Side-chain edits in an antibody Fv modelled against the pyocin activator protein PrtN

Target, PrtN from Vibrionaceae: MITKFNNLDAKVVLLMKFGMSPVIPLHEIAVEYLGMSFNTALKKARTQSLSLPAFRLDDSQKSEWMVSLEDLANLITQQADKARAEWEELRDIAL

Starting Fv: VH: QVQLVQSGAEVKKPGSSVKVSCKASGYTDNYYFISWVRQAPGQGLEWMGRIVFIIGGTNYAQKFQGRVTITADKSTSTAYMELSSLRSEDTAVYYCARASLESYLEGIMDYWGQGTTVTVSS VL: QSVLTQPPSASGTPGQRVTISCSGSSSNIGFLSVNWYQQLPGTAPKLLIYDNNKRARGVPDRFSGSKSGTSASLAISGLQSEDEADYYCAAWDSRLNAEVFGGGIKLTVL

Predicted starting complex, target first:
Amino acid sequence: MITKFNNLDAKVVLLMKFGMSPVIPLHEIAVEYLGMSFNTALKKARTQSLSLPAFRLDDSQKSEWMVSLEDLANLITQQADKARAEWEELRDIAL
Amino acid sequence: QVQLVQSGAEVKKPGSSVKVSCKASGYTDNYYFISWVRQAPGQGLEWMGRIVFIIGGTNYAQKFQGRVTITADKSTSTAYMELSSLRSEDTAVYYCARASLESYLEGIMDYWGQGTTVTVSS
Amino acid sequence: QSVLTQPPSASGTPGQRVTISCSGSSSNIGFLSVNWYQQLPGTAPKLLIYDNNKRARGVPDRFSGSKSGTSASLAISGLQSEDEADYYCAAWDSRLNAEVFGGGIKLTVL
């Protein structure tokens, strides 16, 4: 039996990892969580084509791009759930 | 249902410390914040800090950094706030408040304790 | 003083509509959700509105919240004498990494 990845556990881990902040700089998550270079993540942020919303704190072009901790936790949980469902389906098919 | 019950009023001398307790009941899990908010006589609300109850991670307002310590005891469902080096300006009602870590309620203080009056006088 | 700015007082008569304002900045209200708290005299604060415009459990639908840019508003329609209280807006501030409150507004029902 595969243990479900709980969205609340993801939130707790992310809070500890990112200084108890509800927002996280895009540069801190591009490689590790999005699997792309920061430059690629920036291009996708400008066109809203990332797998989660990205935004700037204000209208300044120099303001850093951010994601919400909530959206990152949801992304992780959704991808884990999708992978579990696919893994289970493939095992059923092998019969 | 959900209740937060705080410890009783305290009278303290300047330079001492105070430790206020906040016991939670009516929750089925430990996935919540406990925040501490104080209110001086005739003044507004002032956020002091919070703890993620299940793991004990804390975040403090800069004003209280170095003087405040927030802790949690999961076995008794109790959070504590300790404020050291007390001054007369620390005279206030101290509230604990709690928020679920569920998606729409993160960081929201939806349940409040009754308040604990701390008086600092020389 | 307070990071969020509220007028110090407001008043209305029973049955009227009152709007209470709250002004912040891009690091708090402009960026993150606004919550509203009601504090009756001699009592602990009570959550009234969360996530800008959602009513907490048990809050009558005559209370409503809204947000535009870096400002937020609490509206109370059908004003009643029991609505006489202090009202606080609150939000997370990403530069301070802390919750911030308005100074509170004392609502008097005449």
């Amino acid at each position: 039996m595969i243990t479900k990845f709980n969205n609340l556990d993801a939130k707790v881990v992310l809070l500890m990892k990112f200084g108890m902040s509800p927002v996280i700089p895009l540069h801190e998550i591009a490689v590790e969580y999005l699997g792309m270079s920061f430059n690629t993540a920036l291009k996708k942020a400008r066109t809203q084509s990332l797998s989660l919303p990205a935004f700037r704190l204000d209208d300044s072009q120099k303001s850093e791009w951010m994601v919400s901790l909530e959206d990152l936790a949801n992304l992780i949980t959704q991808q884990a759930d999708k992978a579990r469902a696919e893994w289970e389906e493939l095992r059923d098919i092998a019969l | 249902q959900v209740q937060l019950v705080q410890s009783g009023a305290e009278v303290k001398k300047p330079g001492s410390s105070v430790k206020v307790s906040c016991k939670a009941s009516g929750y089925t899990d430990n996935y919540y914040f406990i925040s501490w908010v104080r209110q001086a006589p005739g003044q507004g609300l002032e956020w002091m800090g919070r703890i993620v109850f299940i793991i004990g991670g804390t975040n403090y307002a800069q004003k209280f950094q170095g003087r405040v310590t927030i802790t949690a005891d999961k076995s008794t469902s109790t959070a504590y706030m300790e404020l050291s080096s007390l001054r007369s300006e620390d005279t206030a009602v101290y509230y604990c408040a709690r928020a679920s870590l569920e998606s729409y309620l993160e960081g929201i203080m939806d349940y409040w304790g009754q308040g604990t009056t701390v008086t600092v006088s020389s | 003083q307070s990071v969020l700015t509220q007028p110090p007082s407001a008043s209305g008569t029973p049955g009227q509509r009152v709007t209470i304002s709250c002004s912040g900045s891009s690091s708090n209200i402009g960026f993150l959700s606004v919550n509203w708290y009601q504090q009756l005299p001699g009592t602990a604060p009570k959550l009234l509105i969360y996530d800008n415009n959602k009513r907490a459990r048990g809050v009558p639908d005559r209370f409503s919240g809204s947000k535009s840019g870096t400002s937020a508003s609490l509206a109370i329609s059908g004003l009643q004498s029991e609505d006489e209280a202090d009202y606080y807006c609150a939000a997370w501030d990403s530069r301070l990494n802390a919750e911030v409150f308005g100074g509170g507004i004392k609502l008097t029902v005449l």

Binder residues are marked HC (heavy chain) or LC (light chain), and numbering is sequential along each chain. All structures were predicted, and every binding outcome was computed from their interfaces rather than measured.

The site on PrtN combined a helical face bearing Leu8, Asp9, Lys11, Val12, Leu15 and Met16, a loop from Gly19 to Pro22, and a patch around Val23, Phe55, Leu57 and Asp58. In the starting model, the HC covered the helix, the LC covered the patch, and both met the loop. Each variant was made from, and compared with, the best design so far, termed the baseline.

1. HC Arg50→Leu with HC Ile55→Leu was predicted to bind far more weakly than the baseline. In CDR-H2, Arg50 had hydrogen-bonded to the backbone of target Met20, while Ile55 had rested against target Val12 and Met16. The variant could not be placed reliably. A leucine side chain cannot donate a hydrogen bond, which made position 50 the likelier cause.

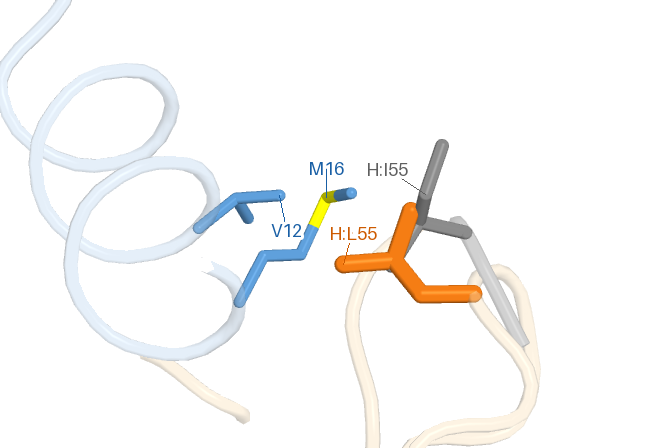
HC Ile55→Leu beside target Val12 and Met16, with the old side chain in gray, the new in orange and target residues in blue. Dashes in these pictures mark polar contacts in a single prediction; some don't hold up in repeat predictions, and the text doesn't count them.

2. Relative to the baseline, HC Glu102→Trp with HC Glu106→Met weakened the predicted interaction. In CDR-H3, Glu102 had only grazed target Leu8 and Lys11, and Glu106 had lacked a steady partner. These sparse contacts did not explain the loss, and the new binding geometry was uncertain.

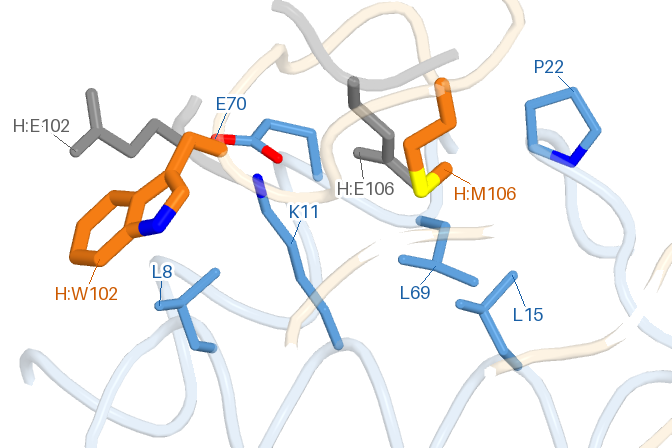
HC Glu102→Trp and Glu106→Met with target Leu8, Lys11, Pro22 and neighbouring residues.

3. HC Val52→Tyr with LC Asn97→Gln marked a large regression in predicted binding. HC Val52 had sat against target Met16 and Met20, and Asn97 of CDR-L3 had hydrogen-bonded to the backbone of target Gly19. No dependable complex emerged. Tyrosine may have crowded the methionines, or the longer glutamine may have misplaced its amide.

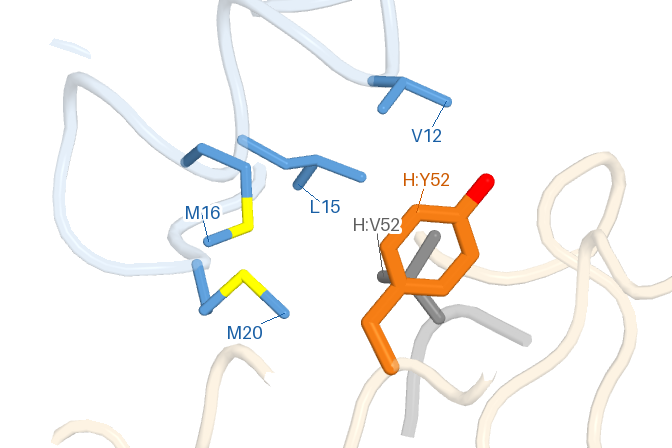
HC Val52→Tyr among target Val12, Leu15, Met16 and Met20.

4. The variant carrying HC Arg50→Leu and HC Asn59→Thr showed greatly reduced predicted binding. Both original CDR-H2 residues had engaged target Met20, the arginine by hydrogen bonding and the asparagine by packing. Shortening both plausibly loosened the hold on this loop, although the model was too uncertain to show new contacts.

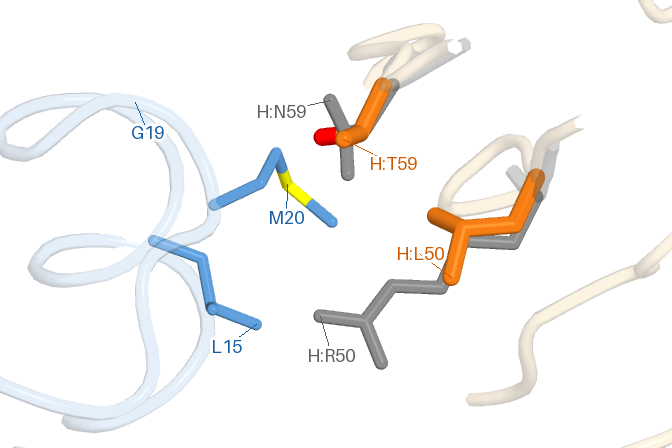
HC Arg50→Leu and Asn59→Thr near target Leu15, Gly19 and Met20.

5. HC Arg50→Glu, combined with LC Trp92→Met, sharply worsened computed binding, and the Fv found no settled position. Glutamate could not replace arginine as a donor to the backbone of target Met20. Methionine lacked the flat ring that Trp92 of CDR-L3 had laid against target Pro22. Either loss could have been responsible.

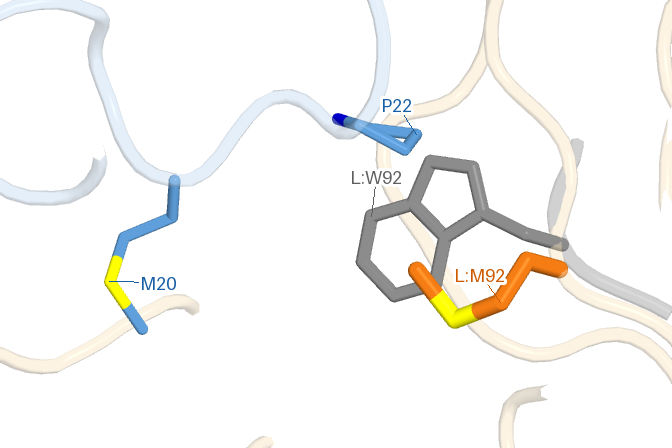
LC Trp92→Met beside target Met20 and Pro22.

6. Against the baseline, HC Glu102→Val with LC Asn97→Ile was predicted to be far weaker. HC Glu102 had been peripheral, whereas LC Asn97 had bonded to the backbone of target Gly19, which an isoleucine side chain cannot do. Without a trustworthy model of the complex, blaming the missing amide remained an inference.

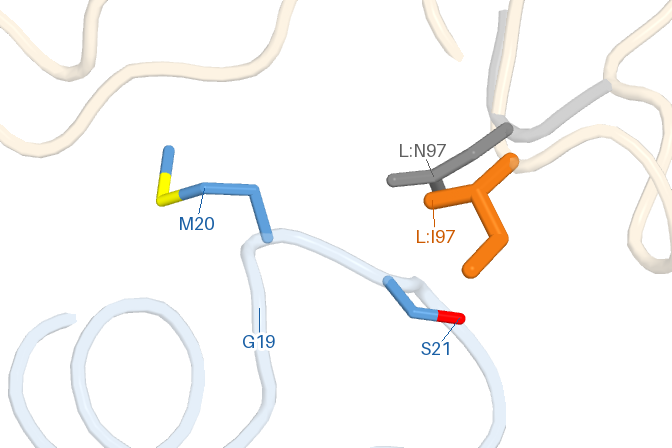
LC Asn97→Ile near target Gly19, Met20 and Ser21.

7. HC Ile54→Thr with HC Thr58→Ala made the predicted interaction neither appreciably stronger nor weaker, and the pair was not kept. In CDR-H2, Ile54 had leaned on target Val12 and Thr58 had brushed target Met20. Neither replacement held a steady contact, suggesting that these positions contributed little.

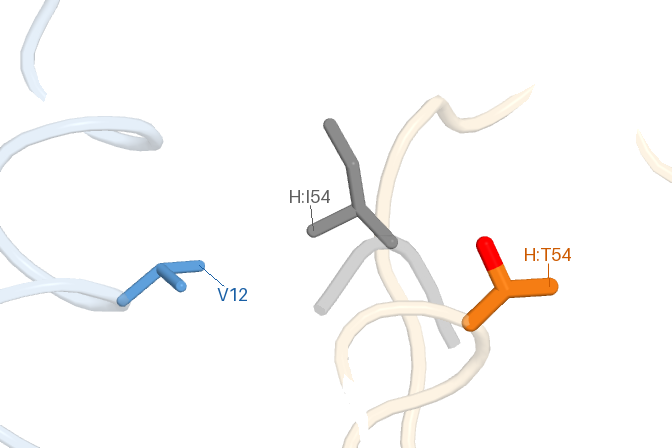
HC Ile54→Thr beside target Val12.

8. HC Tyr31→Ile with HC Leu101→Trp was a large step back in computed binding. Tyr31 of CDR-H1 had covered target Leu8, Asp9 and Val12 and hydrogen-bonded to Asp9, while the backbone of Leu101 in CDR-H3 had bonded to target Lys11. The new arrangement was unresolved. Isoleucine lacked both ring and hydroxyl, and the bulky tryptophan may have displaced CDR-H3.

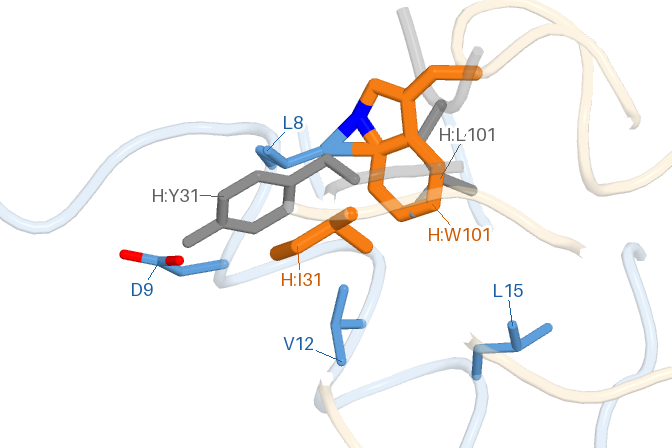
HC Tyr31→Ile and Leu101→Trp with target Leu8, Asp9, Val12 and Leu15.

9. The variant with HC Phe33→Ile and LC Asn97→Tyr showed much poorer predicted binding and no reliable orientation. Phe33 of CDR-H1 had contacted target Leu15, which the shorter isoleucine may not have reached. Tyrosine was probably too large to reproduce the bond from LC Asn97 to target Gly19.

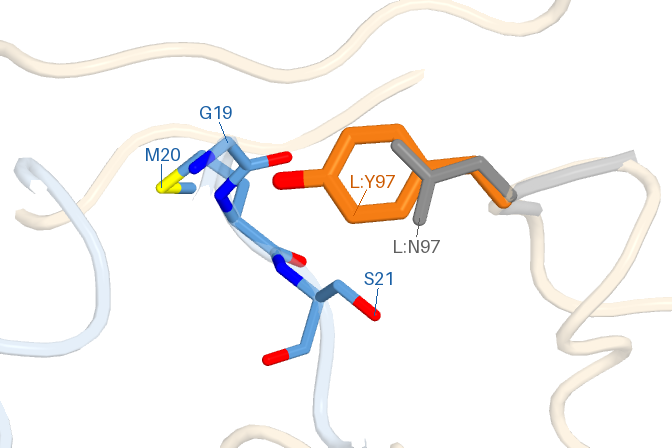
LC Asn97→Tyr, laid onto the baseline pose, near target Gly19, Met20 and Ser21.

10. HC Thr58→Asn, paired with LC Phe31→Trp, greatly worsened modelled binding. Phe31 of CDR-L1 had nestled against target Val23, Phe55 and Leu57, whereas HC Thr58 had scarcely met target Met20. The larger indole may have overfilled the hydrophobic patch, though the new contacts could not be assigned.

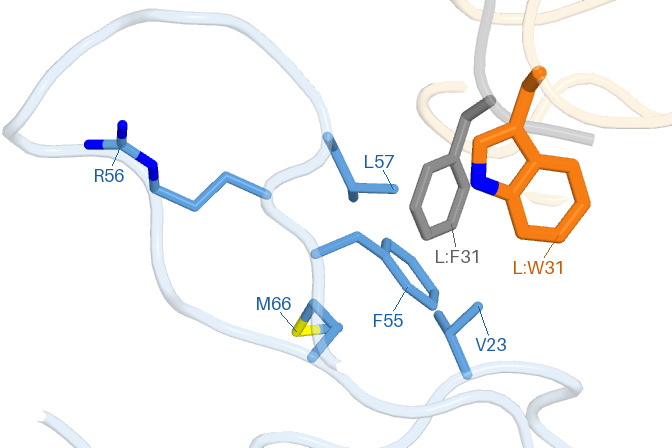
LC Phe31→Trp with target Val23, Phe55 and Leu57.

11. HC Asn59→Trp with HC Ser103→His was predicted to bind far more weakly than the baseline, which was still the starting design. HC Asn59 had adjoined target Met20, and Ser103 of CDR-H3 had just reached target Glu70. No convincing complex formed, perhaps because tryptophan needed more room than the target loop allowed.

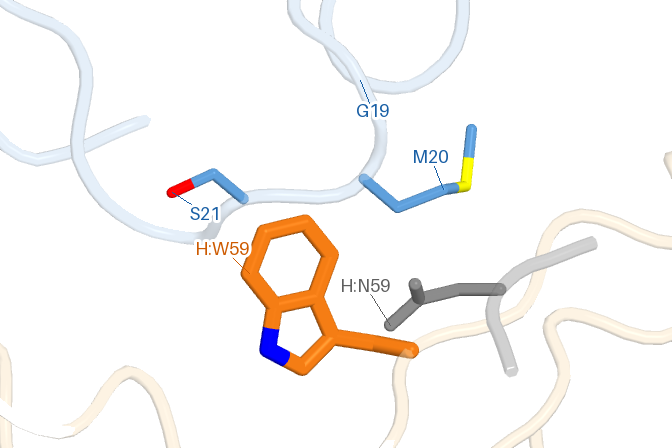
HC Asn59→Trp near target Gly19, Met20 and Ser21.

12. Relative to the baseline, HC Ile55→Val with HC Glu106→Phe strengthened the predicted interaction, and both edits were carried forward. The smaller valine still met target Val12 and Met16, while phenylalanine reached target Pro22 from a previously unengaged position. HC Tyr104 gained contact with target Glu70, and LC Arg95 lost its salt bridge to target Asp58. Better nonpolar packing may have outweighed that loss, but neither edit was isolated.

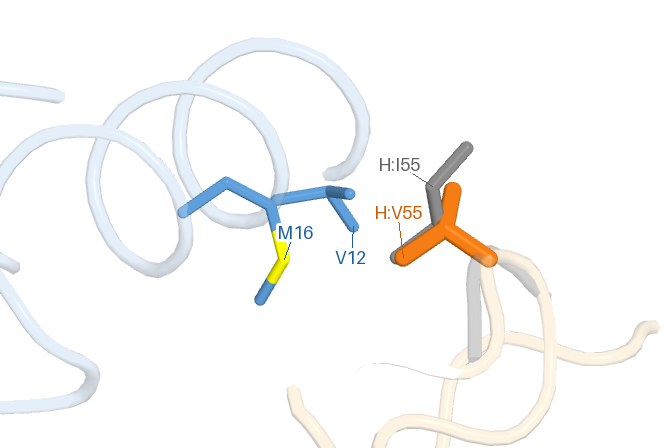
HC Ile55→Val beside target Val12 and Met16.

13. HC Phe106→Glu with LC Phe31→Val was a predicted improvement and became the baseline. The restored glutamate also lay against target Pro22, so that contact did not require a ring. LC Val31 kept target Phe55 and Leu57 but gave up Val23. HC Leu105 gained target Lys11 and Leu69, while HC Tyr104 drew back from target Glu70. The smaller LC side chain may have let the Fv settle differently.

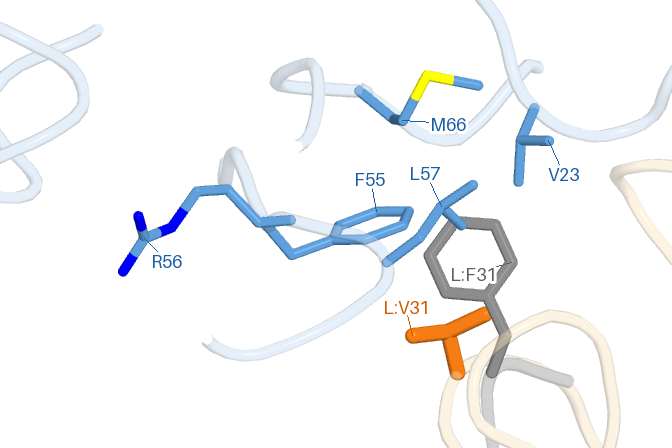
LC Phe31→Val with target Val23, Phe55 and Leu57.

14. The variant combining HC Val55→Phe and LC Ala98→Ser showed reduced predicted binding. Phenylalanine retained target Val12 and Met16, and position 98 in CDR-L3 had no steady partner before or after. However, HC Phe33, Val52 and Leu105 lost contact with target Met20, Met16 and Lys11, respectively, suggesting that the ring wedged the surfaces apart.

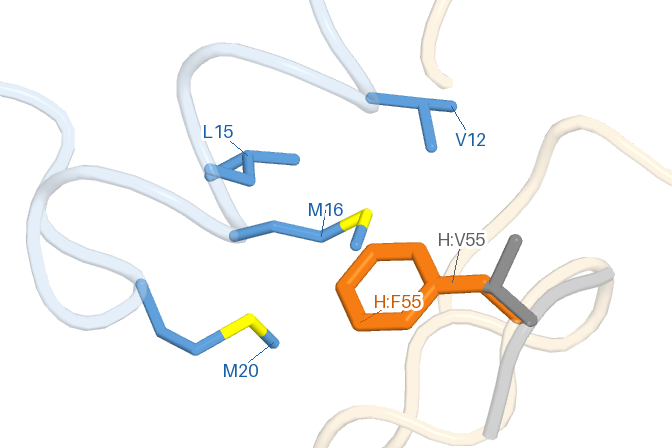
HC Val55→Phe among target Val12, Leu15, Met16 and Met20.

15. HC Tyr31→Leu, together with HC Ser103→Gly, severely worsened computed binding. Leucine merely grazed target Leu8, losing the tyrosine's broad packing and its hydrogen bond to target Asp9, and HC Ile54 slipped off target Val12. Glycine, like serine, only skimmed target Lys11 and Glu70, so the missing tyrosine was the more plausible cause.

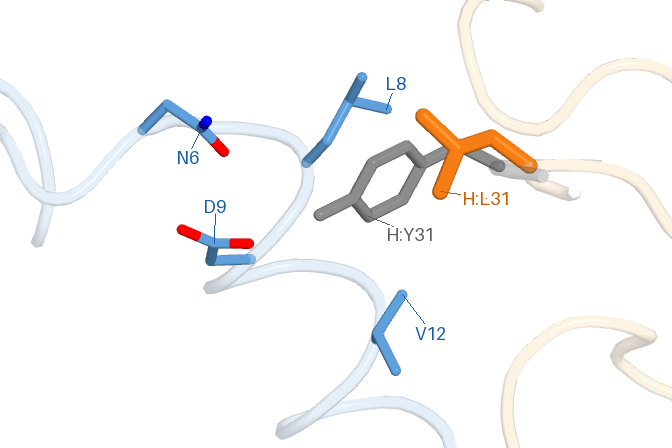
HC Tyr31→Leu near target Asn6, Leu8, Asp9 and Val12.

16. HC Tyr104→Ser with LC Ser94→Ala made the predicted interaction stronger, and both were retained. In CDR-L3, alanine sat against target Leu57, which serine had only brushed, consistent with a methyl group suiting this nonpolar surface. In CDR-H3, Ser104 gave up a faint contact with target Glu70, and neighbouring Leu105 packed there instead. LC Asn97 gained target Ser21, while HC Glu102 loosened from target Leu8. Either edit could have supplied the benefit.

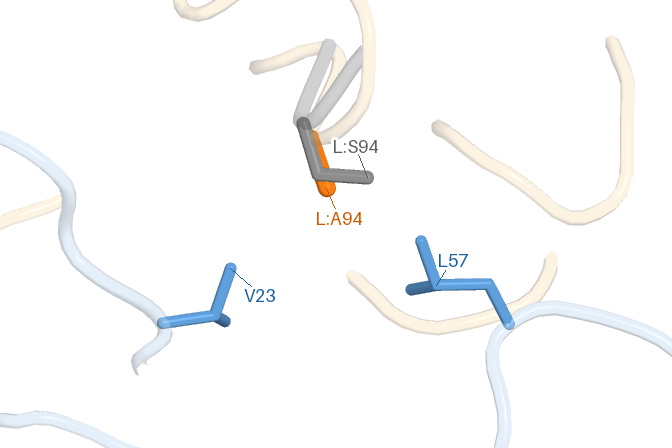
LC Ser94→Ala beside target Val23 and Leu57.

17. HC Val55→Phe with HC Gly57→Thr was a predicted regression from the baseline. In CDR-H2, phenylalanine kept target Val12 and Met16, and threonine pressed against target Met16 and Met20, which glycine had hardly reached. Yet HC Ile54 lost target Val12, and HC Leu101 lost its backbone bond to target Lys11. As in variant 14, bulk at HC position 55 seemed to disturb contacts elsewhere.

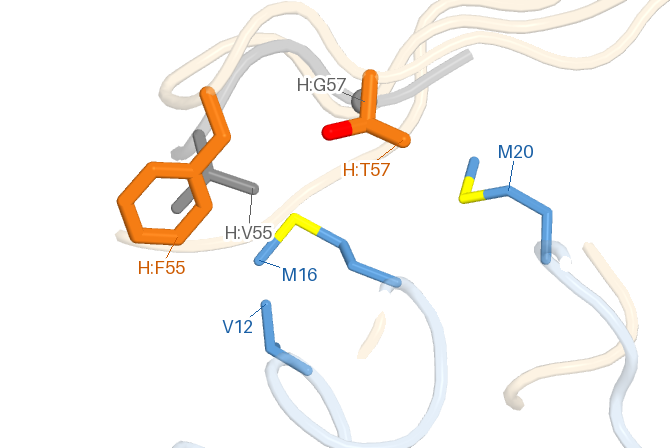
HC Val55→Phe and Gly57→Thr with target Val12, Met16 and Met20.

18. The variant with HC Gly57→Ile and HC Glu102→Met showed essentially unchanged predicted binding and was not kept. Isoleucine engaged target Leu15, Met16 and Met20, and methionine engaged target Leu8, where the original residues had made only glancing contacts. The contacts did not explain why this extra packing brought no gain.

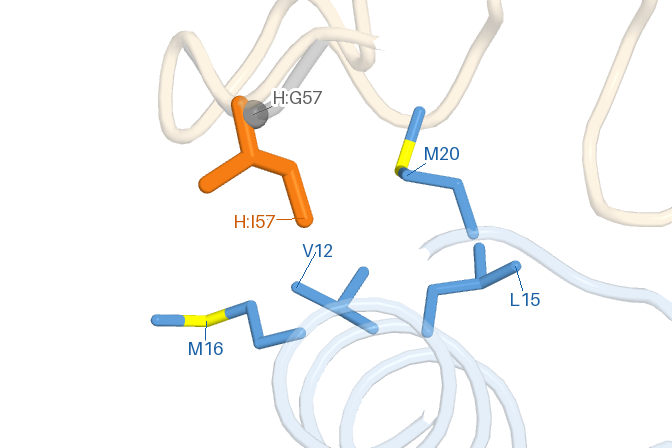
HC Gly57→Ile among target Val12, Leu15, Met16 and Met20.

The best design overall was variant 16, which differed from the start by HC Ile55→Val, HC Tyr104→Ser, LC Phe31→Val and LC Ser94→Ala. It was predicted to bind far better than the starting Fv, with moderate confidence in its modelled interface. The salt bridge from LC Arg95 to target Asp58 was present again.

Final Fv: VH: QVQLVQSGAEVKKPGSSVKVSCKASGYTDNYYFISWVRQAPGQGLEWMGRIVFIVGGTNYAQKFQGRVTITADKSTSTAYMELSSLRSEDTAVYYCARASLESSLEGIMDYWGQGTTVTVSS VL: QSVLTQPPSASGTPGQRVTISCSGSSSNIGVLSVNWYQQLPGTAPKLLIYDNNKRARGVPDRFSGSKSGTSASLAISGLQSEDEADYYCAAWDARLNAEVFGGGIKLTVL

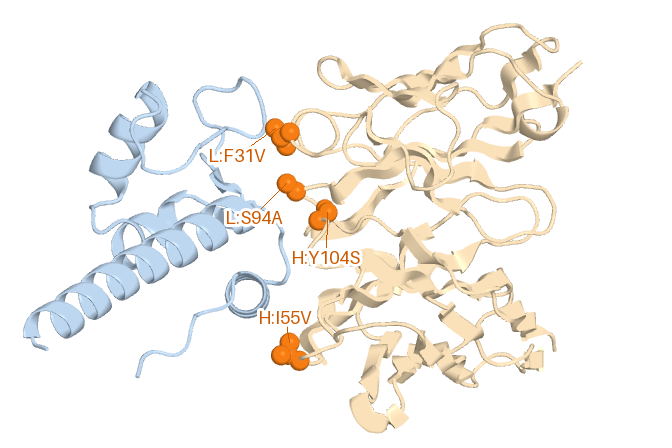
The whole final complex, with the target in pale blue, the binder in pale orange and side chains that differ from the start as orange spheres.

Since the edits came in pairs, preferences at single positions remained inferences. Along the target helix, the predictions favored HC Tyr31, with its ring and its hydrogen bond to target Asp9, supported by nonpolar HC Phe33, Val52, Leu101 and Leu105. At the target loop, they favored HC Arg50 and LC Asn97 as hydrogen-bonding partners for exposed backbone, a modestly sized HC Asn59 beside target Met20, and aromatic LC Trp92 against target Pro22.

Elsewhere, the predictions favored compact side chains: valine at HC 55 against target Val12 and Met16, valine at LC 31 and alanine at LC 94 against target Leu57, and serine at HC 104. They disfavored replacing the hydrogen-bonding residues or introducing larger aromatic groups at HC 52, 55, 59 and 101 or LC 31. Added hydrophobic contact alone did not reliably improve predicted binding.